User: The target is an HTH arsR-type domain-containing protein: MWPMSFEIPDREEIDLSLVLHALSDPQRRGIVAELALSEEPRPCGSFAPEITKSTRTHHFRVLREAGLVEQWKEGTSKMSRLRRDDIDARFPGLLDSVLAAPVVI

The starting nanobody, numbered sequentially along its chain, is: QVQLQESGGGLVQPGGSLRLSCAASGFTFSSSSMYWVRQAPEKGLEWVSTISKKGGTTYYKDSVKGRFTVSRDNAKNTLYLQMNSLKPEDAAQYYCARFEVDKERMGYIYYRGQGTQVTVSS

Computed backbone of the complex, before any changes:
């Protein structure tokens, strides 16, 4: 059975104020930037593993409820994916403007 | 300044093995989680593996689980990726990466090296 889905807004329900609030935190912008680097889903624990699980869970909840991220369970892992197409359709250019290009060192 | 240099790529037959290395300098390696990502021609970047700062926790994309092992030697500032049972689908440019949020500049910093090519003959 496909695991229980986590509630997220439909594309048309995505609210700009909630998206901007979700992106106001540097750690949440970092998580979104990591998700944007790869098109495939990743387990939640693979993001910023040095922060606590409760802090990571909180950040993902804020991102999910804003409509930036979708999550589901696969076995024992909670998988995450950026809702890039939905955000780009609702707010063209927003994610590109907010996400910095990588600094090449 | 942050520097990451990958090495150990090459040409192998299907089923073969390679061990990639990433030499790191310019930051406190032992305080940073590290990542392996890869990119095949005409494809986007693909996350491969994550390892915590002390090496106690590792994550893998499903298609490499059981075949690839990420590890680190914090005394040598070196990240490793042991790749076994290589498949043609694994052929890509491999990068070690460090991701950092720069709170002072309110931005995102992604560090990677030049990469090392892994080619699997069919």
């Amino acid at each position: 059975m496909w695991p229980m889905s986590f509630e997220i807004p439909d594309r048309e329900e995505i609210d700009l104020s909630l998206v901007l609030h979700a992106l106001s935190d540097p750690q949440r912008r970092g998580i979104v930037a990591e998700l944007a680097l790869s098109e495939e889903p990743r387990p939640c624990g693979s993001f910023a593993p040095e922060i606590t699980k409760s802090t990571r869970t909180h950040h993902f909840r804020v991102l999910r409820e804003a409509g930036l991220v979708e999550q589901w369970k696969e076995g024992t892992s909670k998988m995450s994916r950026l809702r890039r197409d939905d955000i780009d359709a609702r707010f063209p250019g927003l994610l590109d403007s907010v996400l910095a290009a990588p600094v090449v060192i | 300044q942050v520097q990451l240099q990958e090495s150990g790529g090459g040409l192998v037959q299907p089923g073969g093995s390679l061990r990639l290395s990433c030499a790191a300098s310019g930051f406190t390696f032992s305080s940073s989680s590290m990542y392996w990502v890869r990119q095949a021609p005409e494809k986007g970047l693909e996350w491969v593996s994550t390892i915590s700062k002390k090496g106690g926790t590792t994550y893998y994309k499903d298609s490499v689980k059981g075949r690839f092992t990420v590890s680190r030697d914090n005394a040598k500032n070196t990240l490793y990726l042991q790749m076994n049972s290589l498949k043609p689908e694994d052929a890509a440019q491999y990068y070690c990466a460090r991701f950092e949020v720069d709170k002072e500049r309110m931005g995102y910093i992604y560090y990677r090296g030049q990469g090392t090519q892994v080619t699997v003959s069919s």

Reply: All structures and binding outcomes here are computed predictions, not measurements.

User: What does Y108E+Y111F do in the binder's CDR3?

Reply: Y108 rests against the target's A33 and L99, and Y111 against its I105. The pair is predicted to be severely damaging, so the starting sequence remains the working design. The mutant cannot be placed reliably on the target. Putting a charge on a nonpolar patch is a plausible cause, though the two mutations are not tested separately.

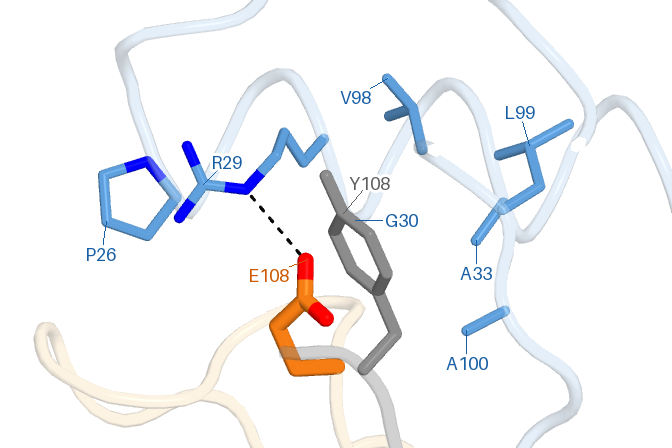
Y108E near target residues A33 and L99, with the old side chain in gray, the new one in orange and the target's residues in blue. In every panel, a dashed line is a polar contact in that particular model; a bond that most other predictions lack is treated as absent in the text.

User: And Y35H, in CDR1?

Reply: Y35 lies against the target's E34 and hydrogen-bonds to it. Histidine is predicted to be tolerated, but with no gain it is not kept. It only grazes the target's E34, R42 and S46, and binder T50 loses its hydrogen bond to the S46 backbone. Neither bond seems essential here.

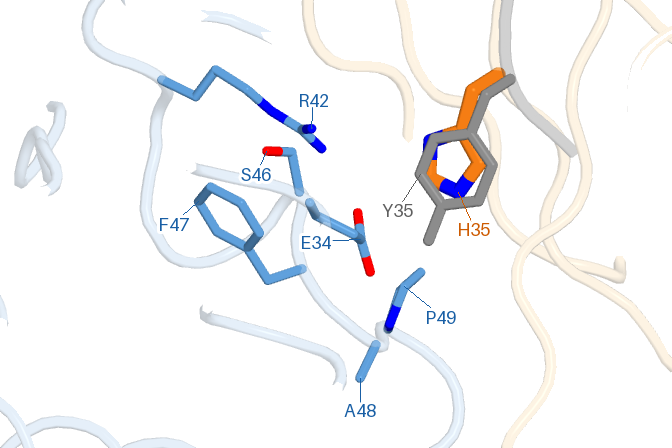
Y35H beside target residues E34, R42 and S46.

User: How does T50M+Y108T fare?

Reply: T50, in CDR2, touches the target's S46 and P49 and hydrogen-bonds to the S46 backbone, while Y108 meets target A33 and L99. This mutant is predicted to be highly damaging and is dropped. No dependable bound structure emerges. A longer side chain at 50, the missing ring at 108, or both could be responsible.

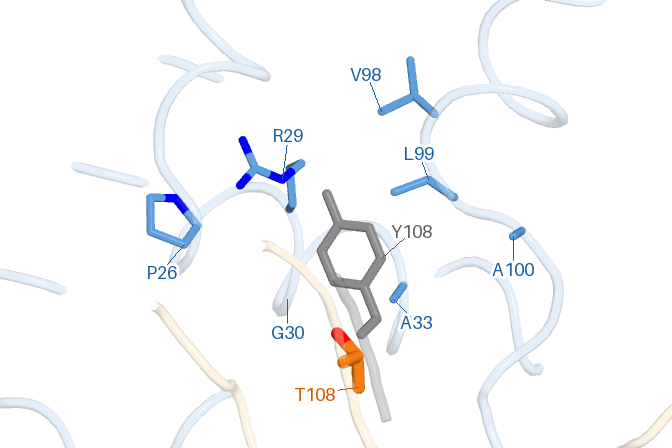
Y108T with target residues G30, A33 and L99.

User: What about Y59T+V101Q?

Reply: Y59, in CDR2, covers the target's G45 and S46 and hydrogen-bonds to the G45 backbone. V101, in CDR3, touches target P26. The predicted effect is neutral, and the working design stands. T59 still reaches S46, Q101 skims target P26 and R29, and binder Y108 leaves target L99. These sparser contacts do not explain why the mutant holds level.

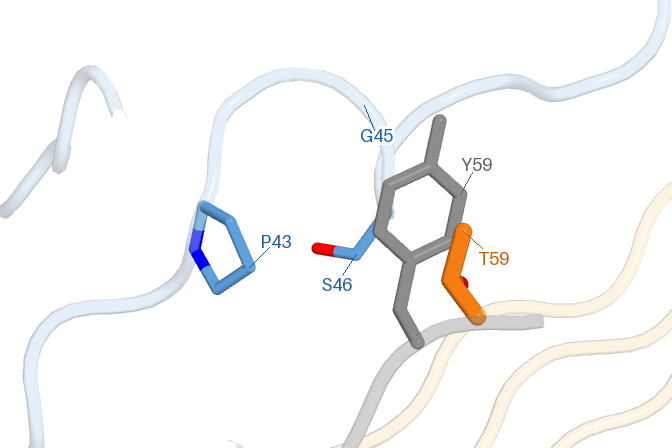
Y59T next to target residues P43, G45 and S46.

User: What happens with T50Y alone?

Reply: The threonine sits against the target's S46 and P49, bonded to the S46 backbone. Tyrosine is predicted to be very damaging, so T50 stays. With no trustworthy placement of the mutant, there are no new contacts to inspect. The site probably suits a short polar side chain and has too little room for a ring.

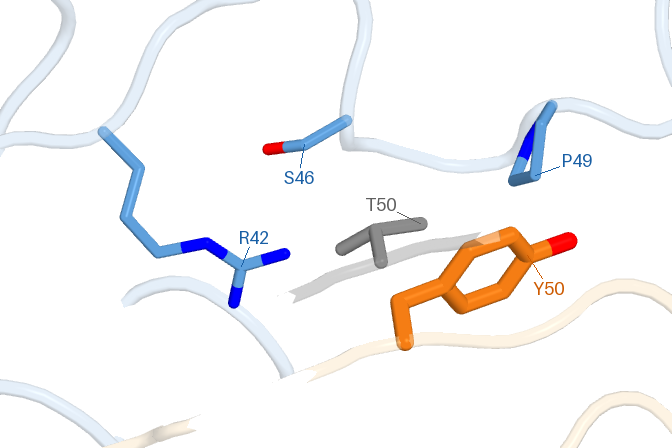
T50Y among target residues R42, S46 and P49.

User: And K103Y, in CDR3?

Reply: K103 has no lasting contact with the target. The mutation is predicted to be advantageous and enters the working design. Y103 hydrogen-bonds to the target's D25 and lies against D25 and P26. Binder V101 now also reaches target Q27, and binder M106 reaches P26. In exchange, the binder's Y35 loses its bond to target E34, and its Y108 and Y110 lose target L99 and P102, respectively. A rigid ring with a hydroxyl likely anchors the loop on this patch better than a flexible lysine does.

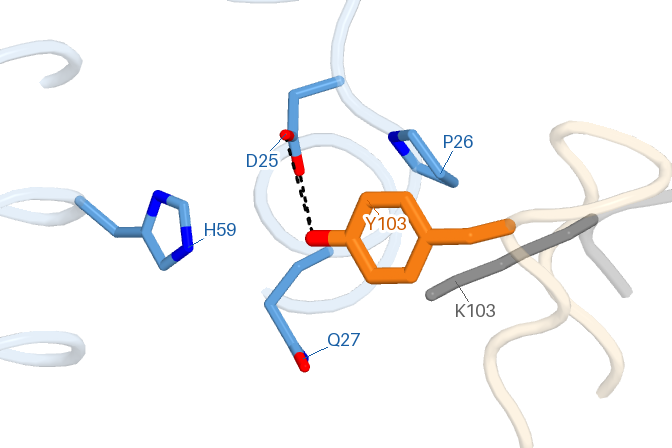
K103Y beside target residues D25, P26 and Q27.

User: What does S31K+Y103D do from there?

Reply: S31, in CDR1, just brushes the target's E50, while Y103 holds target D25 and P26. The combination is predicted to be strongly damaging and is set aside. K31 finds no steady partner, D103 hardly reaches P26, and binder M106 loses that proline. Aspartate removes the ring and puts a negative charge near D25, which may explain the drop, although K31 could contribute.

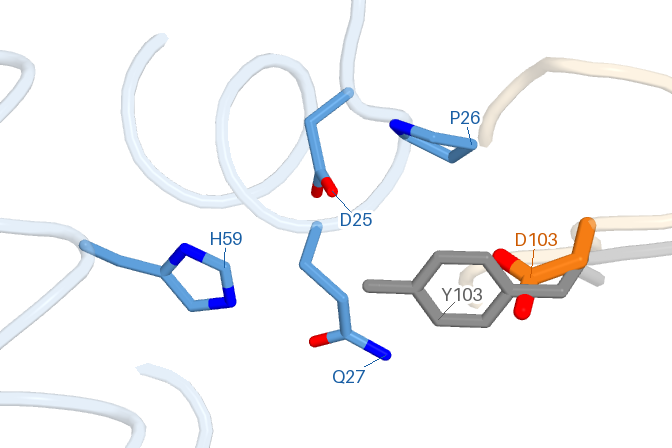
Y103D with target residues D25, P26 and Q27.

User: How about S32T+S52N?

Reply: S32 in CDR1 and S52 in CDR2 make only glancing contact, with the target's E50 and P49 respectively. Together the mutations are predicted to be tolerated, and neither is carried forward. T32 has no stable contact, N52 settles against P49, and binder F99 picks up target G30, while binder Y103 loses its bond to target D25. The gains and losses may simply cancel.

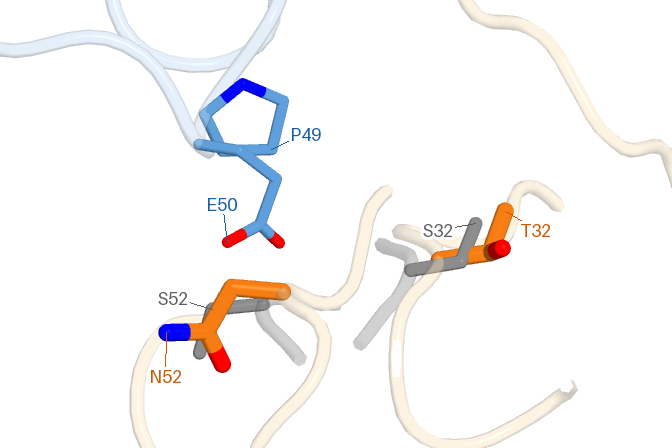
S32T+S52N near target residues P49 and E50.

User: What is the prediction for Y110K?

Reply: Y110, in CDR3, leans on the target's L37 and V104, and its backbone hydrogen-bonds to that of target V103 and I105, as neighbouring strands do. Lysine is predicted to be severely damaging and is not adopted. K110 keeps only a faint contact with L37, the backbone pairing disappears, and binder Y111 loses target I105. A charge on this hydrophobic surface probably unsettles the whole paired segment.

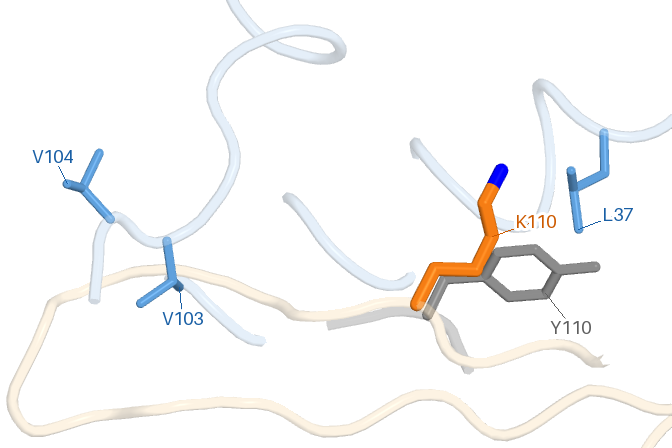
Y110K beside target residues L37, V103 and V104.

User: And Y110I at the same position?

Reply: This replaces the same tyrosine, on the target's L37 and V104. Isoleucine is predicted to be advantageous, and it joins K103Y in the working design. I110 touches V104 and preserves the backbone pairing with target V103 and I105. Binder Y35 regains its bond to target E34, and the binder's framework W47 now contacts L37 and forms a backbone hydrogen bond with it. Binder E46 also no longer sits near the like-charged target E40, although W47 gives up target P43 and binder T50 loses target P49. A compact, branched hydrophobic residue suits a strand and may let the surrounding surfaces fit together better.

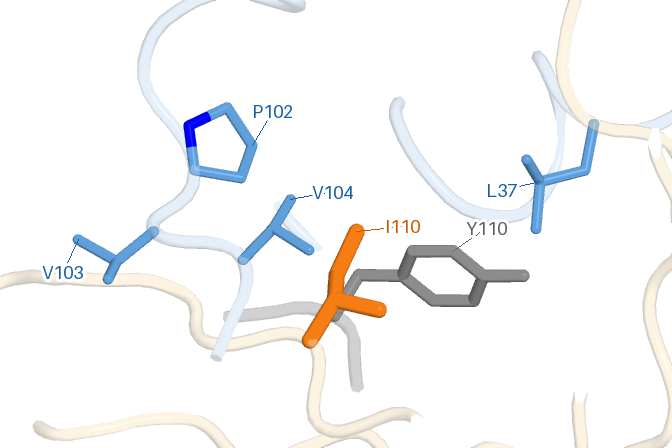
Y110I with target residues L37, P102, V103 and V104.

User: What comes of S33G+G107R?

Reply: S33, in CDR1, touches the target's P49 and hydrogen-bonds to its E50 through both side chain and backbone. G107, in CDR3, grazes target P26 and R29. The pair is predicted to be advantageous, so the working design takes both. G33 only brushes P49 and E50, and R107 lightly touches target P26, R29 and V103. Binder Y35 and T50 both gain contact with P49, while binder R112 loses contact with target V104. Removing the serine might let P49 nestle closer, but neither mutation can be credited alone.

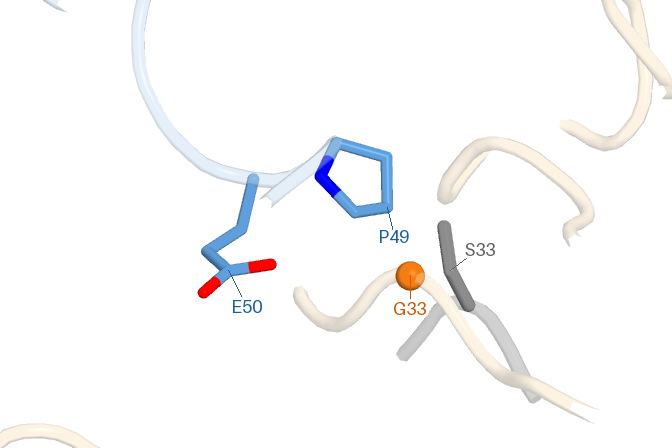
S33G next to target residues P49 and E50.

User: How does Y59Q compare?

Reply: Y59 now spans the target's P43, G45 and S46. Glutamine is predicted to be damaging, and the tyrosine is retained. Q59 touches the same residues, and binder K61 even gains a salt bridge to target E40, so the contacts do not account for the loss.

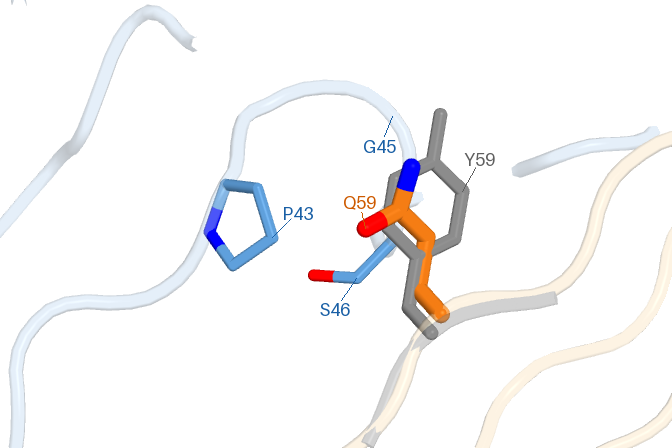
Y59Q beside target residues P43, G45 and S46.

User: What about Y108A?

Reply: In the working design, Y108 lies across the target's G30, A33 and P102, with a backbone hydrogen bond to target V103. The prediction is that alanine is highly damaging, so it is rejected. A108 keeps only the backbone bond. The binder's W47 and Y103 lose their hydrogen bonds to target L37 and D25, its V101 leaves target Q27, and its E46 approaches the like-charged target E40. New contacts from binder K61 to E40 and binder R107 to V103 do not compensate. The ring seems to fill the space between a target helix and strand, supporting the wider interface.

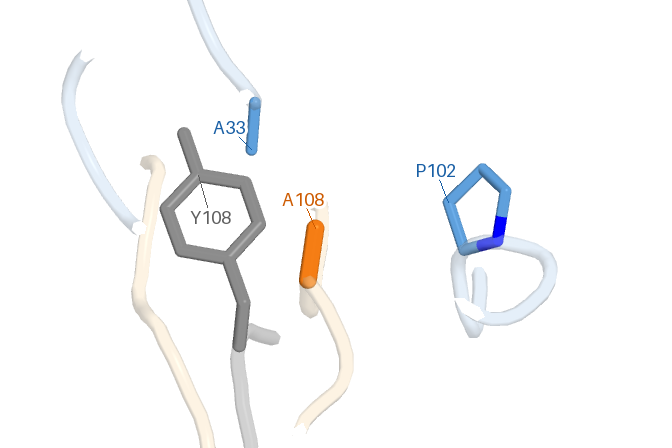
Y108A near target residues A33 and P102, with the old binder laid onto the new pose.

User: And S31Y?

Reply: S31 is only just within reach of the target's E50. The swap is predicted to be neutral, leaving the working design unchanged. Y31 makes the same marginal contact, which suggests that this position lies at the rim, where a ring has little to hold.

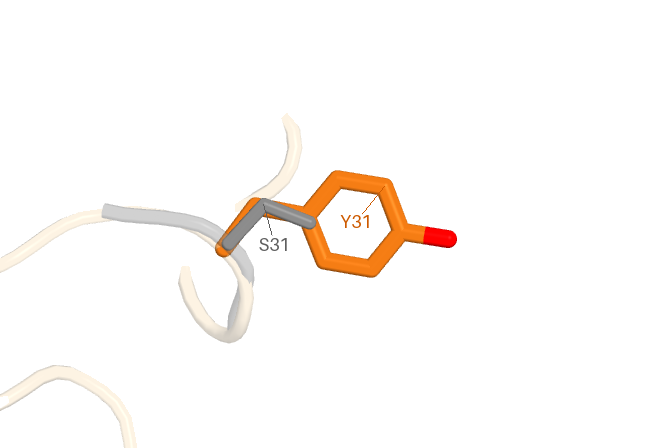
S31Y, with no target residue close enough to be drawn.

User: What does Y59K do?

Reply: It removes the ring lying over the target's P43, G45 and S46. This is predicted to be damaging, and Y59 stays. K59 keeps G45 and S46 but loses P43, while binder K61 gains a salt bridge to target E40. A flat ring may suit this loop better than long, flexible lysine or glutamine. It is not always required, since threonine is tolerated alongside V101Q in the starting design.

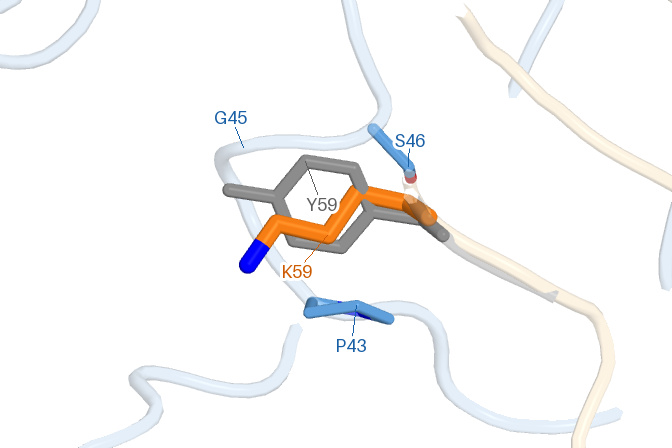
Y59K with target residues P43, G45 and S46.

User: How does M106G, in CDR3, turn out?

Reply: M106 rests on the target's P26, and its backbone hydrogen-bonds to target R29. Glycine is predicted to be tolerated, though it is not taken forward. The backbone bond survives, the P26 contact goes, and binder K61 forms a salt bridge with target E40. The methionine side chain appears to add little.

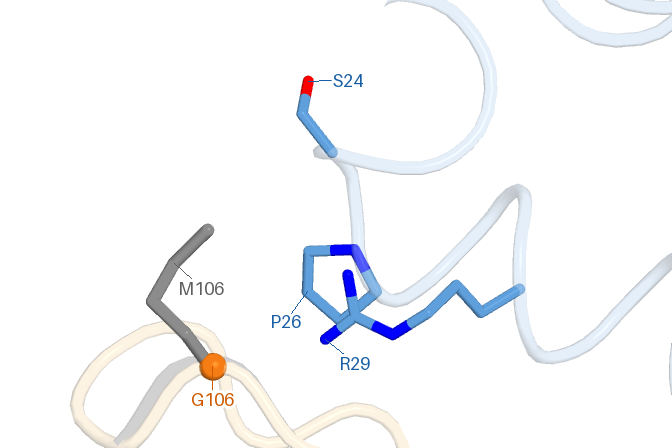
M106G near target residues S24, P26 and R29.

User: What about Y35H+I110Y?

Reply: Y35 touches the target's E34 and P49, hydrogen-bonding to E34 and to the backbone of target A48. I110 contacts target P102 and V104 and pairs with the backbone of V103 and I105. The double mutant is predicted to be tolerated, and the working design stays as it is. H35 retains only P49, while Y110 keeps V104 and the pairing. Binder W47 loses target S46, and binder T50 loses both its S46 bond and its P49 contact. The contacts do not explain why this costs nothing overall, and isoleucine's earlier edge over tyrosine may depend on the surrounding sequence.

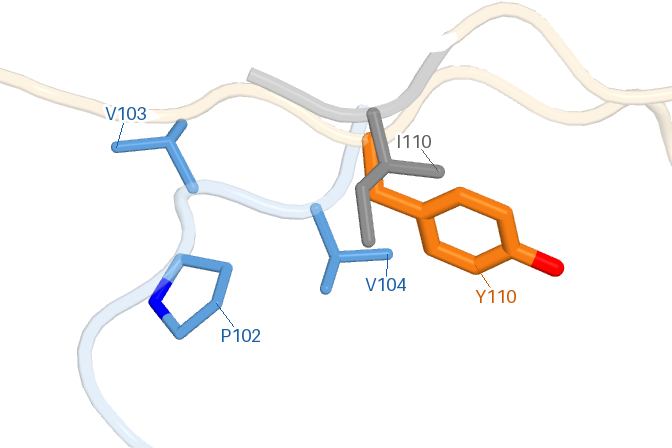
I110Y beside target residues P102, V103 and V104.

User: And Y35W+Y59S?

Reply: Y35 engages the target's E34, A48 and P49, and Y59 covers its P43, G45 and S46. Changing both is predicted to be damaging, so neither mutation is kept. W35 still bonds to E34 and touches E34 and P49, but lacks the A48 bond. S59 reaches only S46, and binder K61 gains a salt bridge to target E40. Reduced coverage at 59 could be the cause, but so could the added bulk at 35.

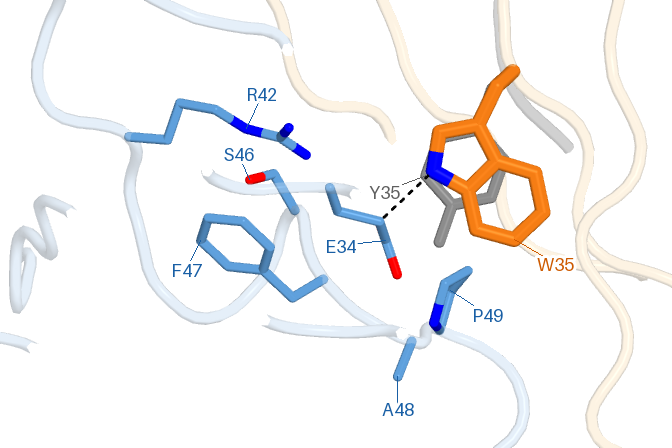
Y35W among target residues E34, A48 and P49.

User: What is the effect of Y111V?

Reply: Y111, in CDR3, lies against the target's I105. Valine is predicted to be neutral and is not adopted. V111 scarcely reaches I105, so close side-chain contact here seems dispensable.

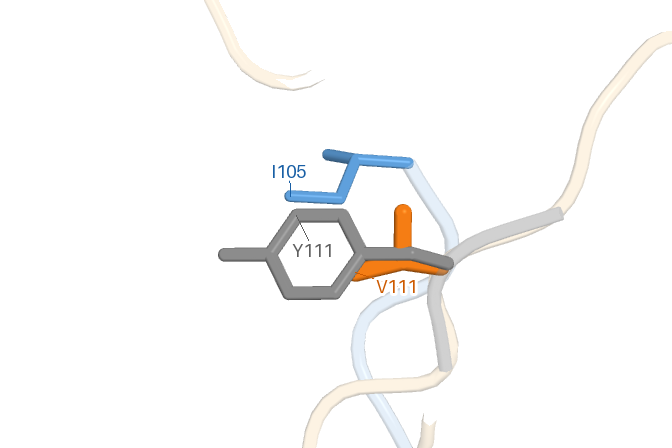
Y111V next to target residue I105.

User: Which design ranks highest overall?

Reply: It is the working design with S33G+K103Y+G107R+Y110I, which is predicted to bind far better than the start and has a confidently modelled interface. Its sequence is: QVQLQESGGGLVQPGGSLRLSCAASGFTFSSSGMYWVRQAPEKGLEWVSTISKKGGTTYYKDSVKGRFTVSRDNAKNTLYLQMNSLKPEDAAQYYCARFEVDYERMRYIIYRGQGTQVTVSS

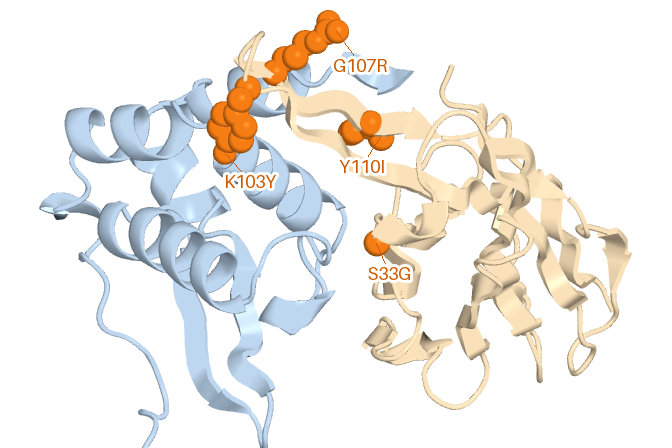
The whole final complex, with the target in pale blue, the binder in pale orange and the side chains that differ from the start as orange spheres.

User: What does this target want from a binder?

Reply: The predictions favor a CDR3 that pairs its backbone with the target's V103 to I105 strand and covers the nonpolar surface beside it. That calls for a large ring at binder position 108, where tyrosine lies over target G30, A33 and P102, and a hydrophobic residue at 110, with isoleucine ahead of tyrosine when changed alone. Tyrosine at binder position 103 adds another anchor, on target D25 and P26.

Along the target's P43 to P49 stretch, they favor the binder's small, hydrogen-bonding T50 and its flat Y59. G33 and R107 are favored as a pair. Binder positions 31, 32, 52, 106 and 111 each accept a substitution, and 35 accepts histidine.

The predictions argue against lysine at binder position 110, alanine at 108, tyrosine at 50, and glutamine or lysine at 59. Acidic residues at 103 and 108 also look risky, though each appears only with a second mutation. A salt bridge from binder K61 to target E40 turns up in several mutants that do no better, so the predictions favor preserving the hydrophobic fit and backbone pairing over gaining that charge pair.